Student: A loop arginine stands out at this site, offering a binder both its charge and its backbone. The target is a cytochrome c domain-containing protein from an Acidobacteriota bacterium.

Target: MAQAAWLLLFIVWQAGAPPASTSSLDFDTFKSRVQPLLAEKRPGHARCITCHSTGTAFRLQRLPAGRTAYTDAESRKNFEAATRVVLPGVPLKSRLLTMPLAHEAGGTEFHPGGKHWESQDDPEWKALADWVRGTR

Starting minibinder: QITIKKFLSANYAKNYKGFIEDLVDDLKDNKELAKKQVVRFARENFEDFYEVNKDKFKDEEEVKEIFKRFMEFFKEIYNEVLEERR

Backbone model:
């Protein structure tokens, strides 16, 4: 019935992301344009913050039922985490953007949390990319 | 072995239940994915535990037994969360 499964298949790095320069990415833009997308429930998907609240190196603050906003301190933690998975200026080499993007649209082949955007033309994906590019 | 039991029961139960609650609530519209994500979360937590402690396991039999305990523990939490929402 239940099969014994060998769990040596995957190793998760705690700090594998390259250092991010927080001074080259805008925190106010992150708070207003990016963070809400990480907290948004999309049909068929969990919120990014749900899967990323525990157990992964890209760690986001939990926002349980009944809370609709982060404190400024929580937002700064989310910002720092996001900058660790971004290569400033280069959206298509930033894991923040490629992991949730469909493979046929330039994203990675696999993301356990699912592919949240099917195209680089999606306005939500563009908002993330604009932030990484430093536009506005 | 006792260290594993303490680890699972004392510090991670609150975080695990809260995570599984959020996951179940987020994925009311995709219950198959919710179930898959709970299983993946359990497996990932075992993998992290194994990496930190792998030189402390006696043999493959102990690894299999402890994996079963991890999976059973997460299944119990998941079922509790589902029952609370009926």
């Amino acid at each position: 019935m239940a099969q014994a499964a060998w769990l040596l298949l995957f190793i998760v790095w705690q700090a594998g992301a390259p250092p991010a320069s927080t001074s080259s990415l805008d925190f106010d833009t992150f708070k207003s344009r990016v963070q809400p997308l990480l907290a948004e429930k999309r049909p068929g998907h969990a919120r990014c913050i749900t899967c990323h609240s525990t157990g992964t190196a890209f760690r986001l603050q939990r926002l349980p039922a009944g809370r609709t906003a982060y404190t400024d301190a929580e937002s700064r933690k989310n910002f720092e985490a996001a900058t660790r998975v971004v290569l400033p200026g280069v959206p298509l080499k930033s894991r923040l953007l490629t992991m949730p993007l469909a493979h046929e649209a330039g994203g990675t082949e696999f993301h356990p949390g699912g592919k949240h955007w099917e195209s680089q033309d999606d306005p939500e994906w563009k908002a993330l990319a604009d932030w990484v590019r430093g536009t506005r | 072995q006792i260290t594993i039991k303490k680890f699972l029961s004392a510090n991670y139960a609150k975080n695990y239940k809260g995570f599984i609650e959020d996951l179940v609530d987020d994925l009311k519209d995709n219950k198959e994915l919710a179930k898959k994500q709970v299983v993946r979360f359990a497996r990932e937590n075992f993998e992290d535990f194994y990496e930190v402690n792998k030189d402390k396991f006696k043999d493959e039999e102990e690894v299999k037994e402890i994996f079963k305990r991890f999976m059973e523990f997460f299944k119990e939490i998941y079922n509790e969360v589902l029952e609370e929402r009926r």

Tutor: That is target R47, which meets D26 on the binder's helix 2. Helix 3 reaches target T54 and P112. Every structure and binding effect here is predicted by computation, not measured.

Student: The first step is G18→Y, Q37→L and F41→K. Tighter or looser binding?

Tutor: Tighter, by prediction, so all three carry forward. In helix 2, Y18 rests against target R62, replacing a backbone hydrogen bond. In helix 3, L37 gives up a hydrogen bond to target P112, while binder K41 bonds to the backbone of target T54, where phenylalanine only packed. No edit can be credited alone.

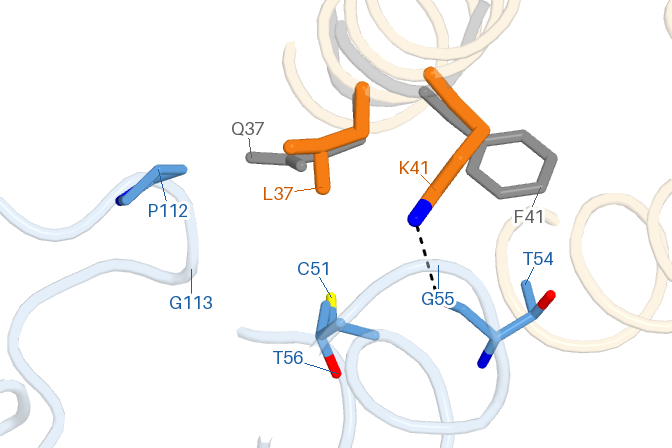
F41→K and Q37→L near target C51, T54 and P112, with old side chains gray, new ones orange and target residues blue. Dashes in these pictures mark polar contacts in a single prediction; the text goes by what most predictions agree on, which may be fewer bonds.

Student: How would you classify F19→L, D22→N and L27→E?

Tutor: Strongly affinity-reducing in the model, with no reliable pose. F19 covered target T50 and T54, D22 paired with target R62, and L27 lay against target H45 and A46. Lost packing and altered charges could both matter.

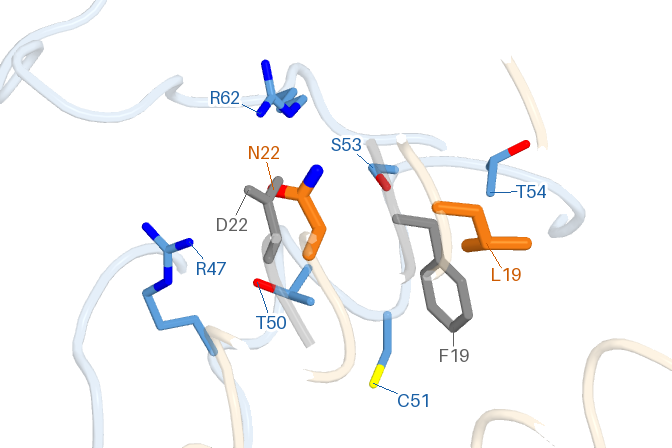
F19→L and D22→N, laid onto the earlier pose near target T50, T54 and R62.

Student: Do E21→V, L27→P and D29→G make a better, worse or equivalent binder?

Tutor: A far worse predicted binder, with no dependable placement. Proline probably disrupts helix 2, and glycine cannot keep the salt bridge from the binder's loop to target K41.

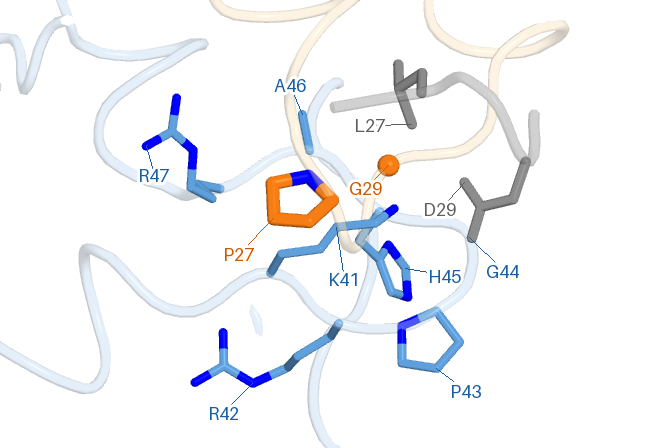
L27→P and D29→G, overlaid on the earlier pose near target K41, G44 and H45.

Student: Is binding diminished with Y16→W, D22→E and K41→D?

Tutor: Yes, predicted binding falls sharply, and the pose is uncertain. Y16 only grazed target T54, but binder K41 bonded to its backbone, and an aspartate side chain cannot donate that hydrogen bond.

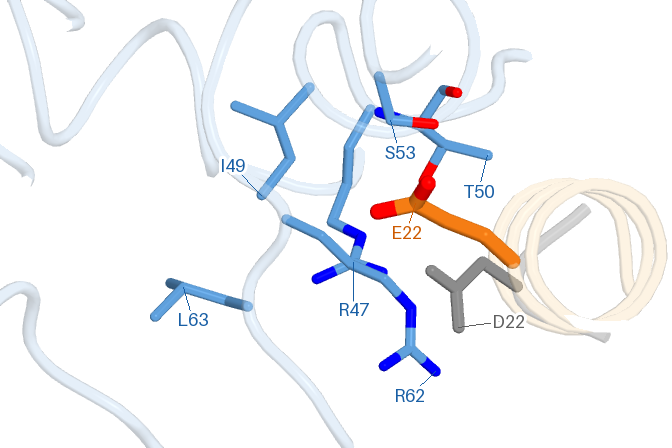
D22→E, placed on the earlier pose near target R47, T50 and R62.

Student: Tighter or looser after D26→E and K41→T?

Tutor: Much looser, as modelled. E26 retains the bonds to target R47 and T50, but binder D29 and N30 lose theirs to target K41 and G44. Perhaps the longer acid displaces the binder's loop. T41 also drops the bond to target T54.

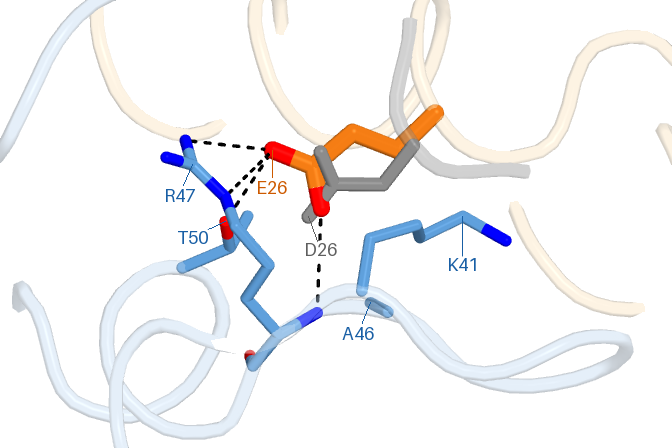
D26→E beside target K41, A46, R47 and T50.

Student: Where do Y18→D and D26→W fall on affinity?

Tutor: They are predicted to reduce it greatly, and no trustworthy pose emerges. Tryptophan puts neutral bulk where D26 paired with target R47, and the ring against target R62 is gone.

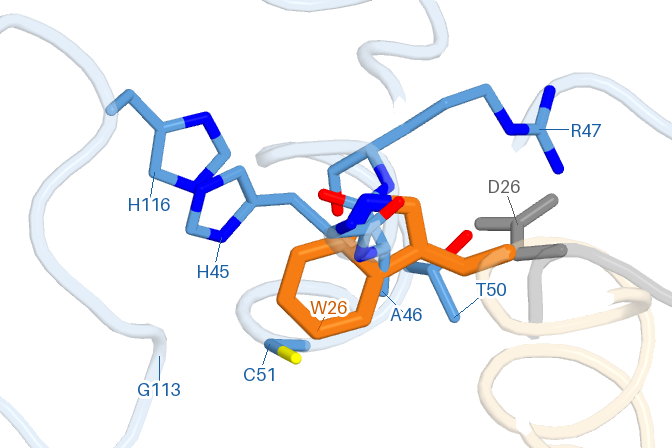
D26→W, superimposed on the earlier pose near target A46, R47 and T50.

Student: Evaluate D29→Y and N30→Y.

Tutor: A much worse binder is expected, with no settled pose. Both loop residues bonded to the backbone of target G44, and D29 paired with target K41. Large rings may not fit there.

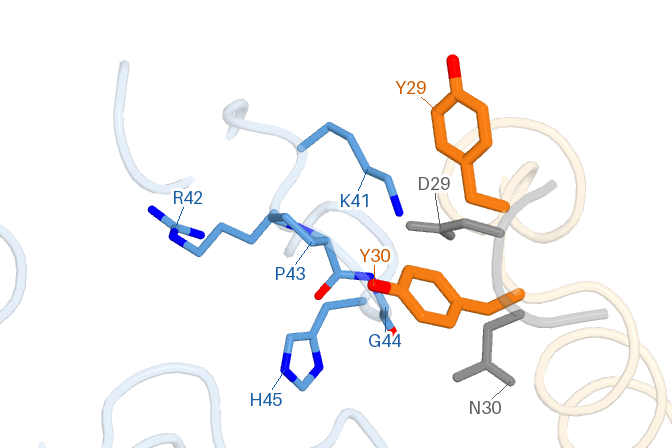
D29→Y and N30→Y, laid onto the earlier pose near target K41 and G44.

Student: Do D22→E and L37→W diminish binding?

Tutor: Yes, severely in the prediction. W37 gains packing against target C51, P112 and G113, but E22 loses the salt bridge to target R62. Keeping a charge does not guarantee keeping its partner.

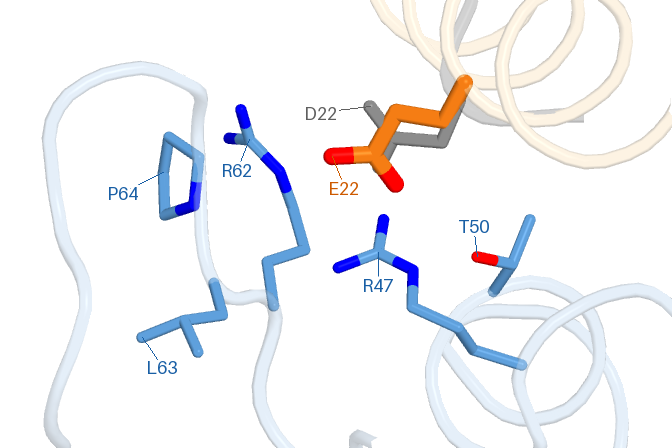
D22→E among target R47, T50, R62, L63 and P64.

Student: Do D26→N and L27→M tighten or loosen it?

Tutor: They loosen computed binding greatly. M27 still contacts target H45 and A46, whereas N26 keeps only its backbone bond to target K41. Binder D22 switches from target R62 to R47, suggesting that the missing charge matters.

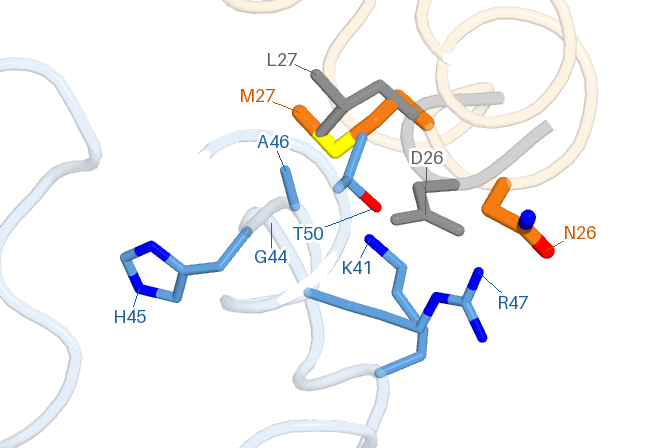
D26→N and L27→M near target K41, H45, A46 and R47.

Student: Classify L23→T, D26→V and L27→I.

Tutor: Heavily affinity-reducing, by prediction, without a credible pose. Valine cannot reproduce D26's bonds to target R47 and T50, and three beta-branched residues may strain helix 2.

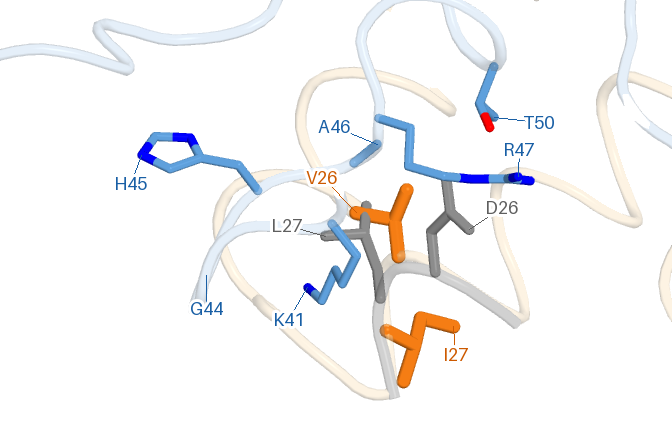
D26→V and L27→I, overlaid on the earlier pose near target H45, R47 and T50.

Student: Better, worse or equivalent with R40→Y and D48→Y?

Tutor: A far better predicted binder, and now the best design so far. Y40 lies against target P112, as arginine did, and Y48 reaches target G55, where aspartate had no lasting contact. Rings suit proline and exposed glycine backbone, which may settle helix 3: binder L37, E44 and N45 also gain contacts with target P112, G55 and T54, respectively. The two edits share the credit.

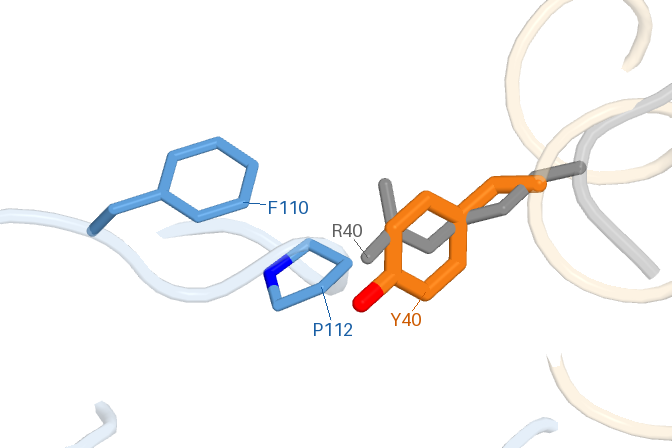
R40→Y beside target F110 and P112.

Student: Is binding diminished by L33→K and M71→Q?

Tutor: No, it is predicted to stay about the same, and neither is kept. K33 in helix 3 adds hydrogen bonds to target G44 and H45, while binder N30 loses packing on that glycine. Position 71, in helix 4, has no steady target contact.

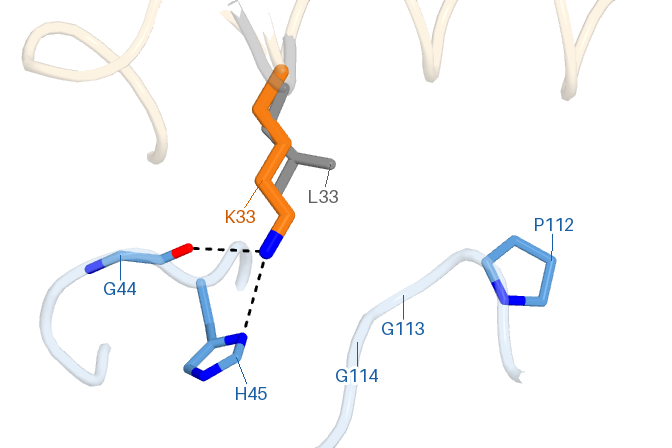
L33→K near target G44, H45 and P112.

Student: Tighter or looser with L33→K and N45→S?

Tutor: Looser, in the model. N45 in helix 3 bonded to target T54 and G55, while the shorter serine merely brushes G55. K33 bonds to target G44, but binder D29 and N30 lose their bonds there.

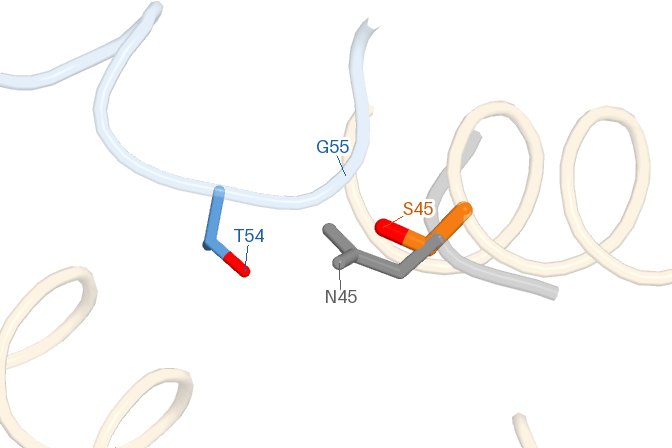
N45→S beside target T54 and G55.

Student: How do A13→F and N45→S classify?

Tutor: Affinity-reducing, as computed. Position 13 stays off the target. S45 loses steady contact, and binder E44 and Y48 leave target G55, so asparagine may help seat this stretch.

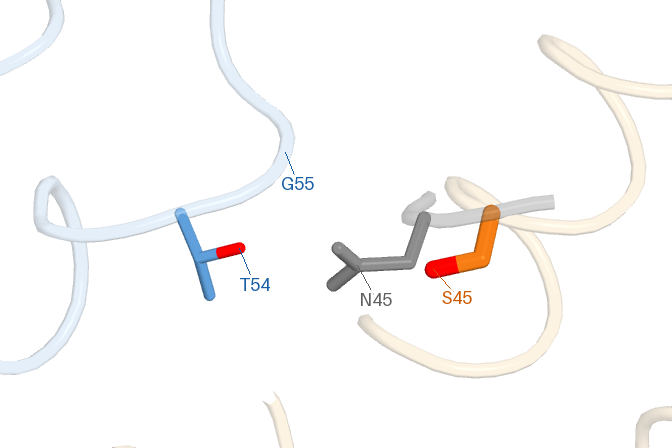
N45→S with target T54 and G55.

Student: How does the binder fare with K17→R and N79→E?

Tutor: Worse, by prediction. Neither position, in helices 2 and 4, holds a target contact before or after. Binder Y48 leaves target G55 and binder K41 gains packing on target T54, but the contacts do not explain why.

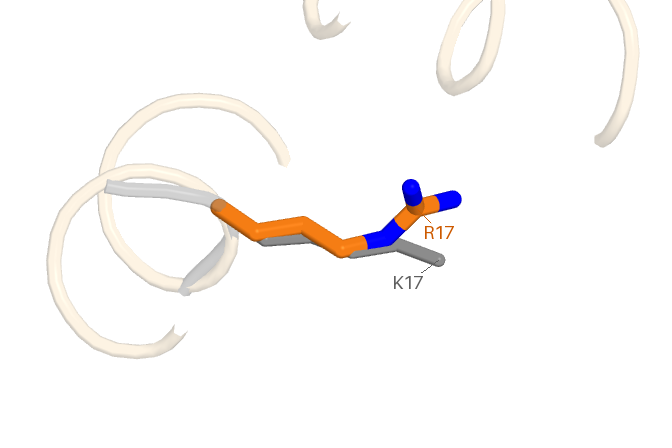
K17→R, with no target residue close enough to draw.

Student: Do N11→E, N45→S and E62→D weaken binding?

Tutor: Yes, expected binding is diminished. Binder positions 11 and 62 make no steady contact. S45 again lets go of target T54 and G55, and binder E44 and Y48 lose their packing. The recurring serine is the likeliest cause, though it never appears alone.

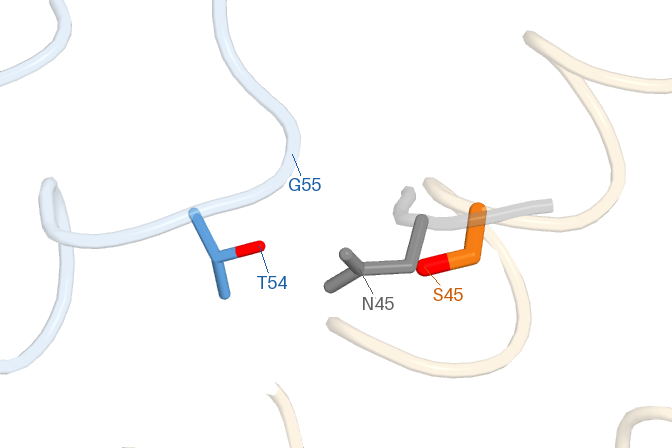
N45→S shown against target T54 and G55.

Student: Tighter or looser after D22→A, L27→I and N30→R?

Tutor: Far looser, as predicted. I27 and R30 preserve their predecessors' contacts, but A22 cannot pair with target R62, and binder D29 loses target K41 and G44. The missing salt bridges plausibly explain it.

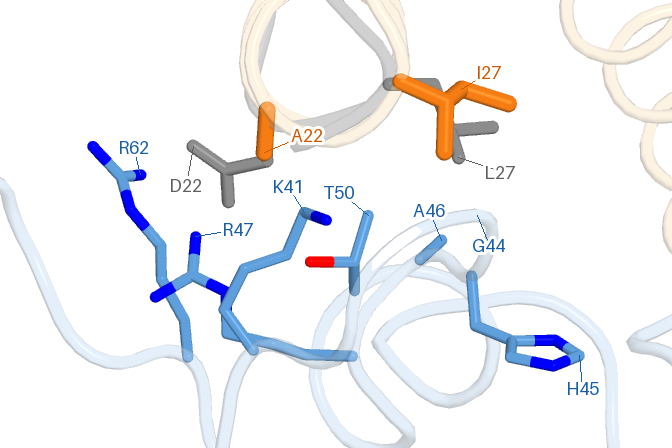
L27→I and D22→A near target H45, A46, T50 and R62.

Student: Classify D26→Y, L27→M and D29→T.

Tutor: Strongly affinity-reducing in the prediction, with no convincing pose. The acids that paired with target R47 and K41 are both removed, probably leaving that basic loop poorly matched.

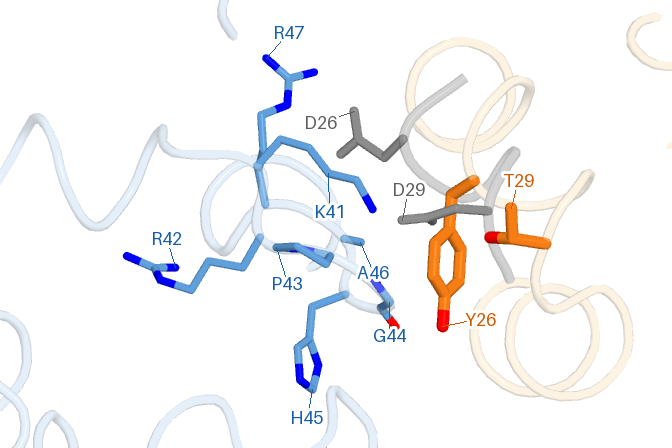
D26→Y and D29→T, placed on the earlier pose near target K41, G44 and R47.

Student: Are F19→S, L23→Q and Y48→L better, worse or equivalent?

Tutor: Far worse, as modelled. S19 hydrogen-bonds to target T54 but no longer covers T50, Q23 puts a polar group against target T50, and L48 only skims target G55. New hydrogen bonds apparently cannot repay the lost nonpolar cover.

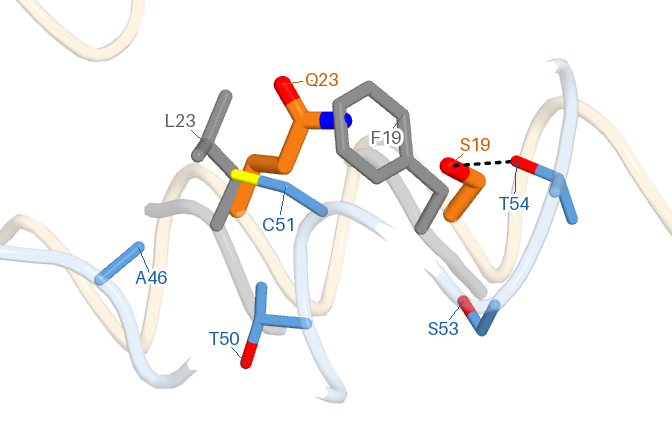
F19→S and L23→Q near target T50, C51 and T54.

Student: Which design is best overall?

Tutor: The one carrying G18→Y, Q37→L, R40→Y, F41→K and D48→Y. It is predicted to bind far better than the start, with a confidently modelled interface.

Its sequence: QITIKKFLSANYAKNYKYFIEDLVDDLKDNKELAKKLVVYKARENFEYFYEVNKDKFKDEEEVKEIFKRFMEFFKEIYNEVLEERR

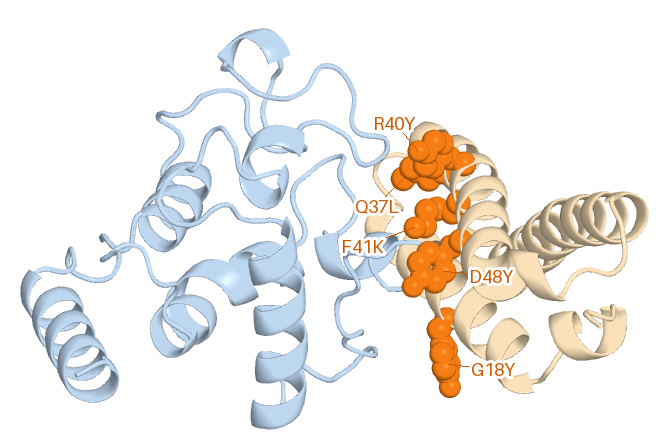
The final complex, with the target pale blue, the binder pale orange and side chains that differ from the start as orange spheres.

Student: What does this target want from a binder?

Tutor: The predictions favor short acids facing its basic residues: binder D22 with target R62, D26 with target R47, and D29 with target K41, alongside N30 bonding to target G44. They favor nonpolar F19, L23 and L27 over the patch formed by target H45, A46, T50 and T54, and the best design sets Y18 against target R62.

On helix 3, they favor L37 and aromatic Y40 at target P112, aromatic Y48 at target G55, and hydrogen bonds from binder K41 and N45 around target T54.

They disfavor lengthening or neutralizing those acids, putting proline in helix 2, crowding the binder's loop with rings, making the nonpolar patch polar, or shortening N45 to serine. Since the edits come in groups, each single-position preference remains an inference.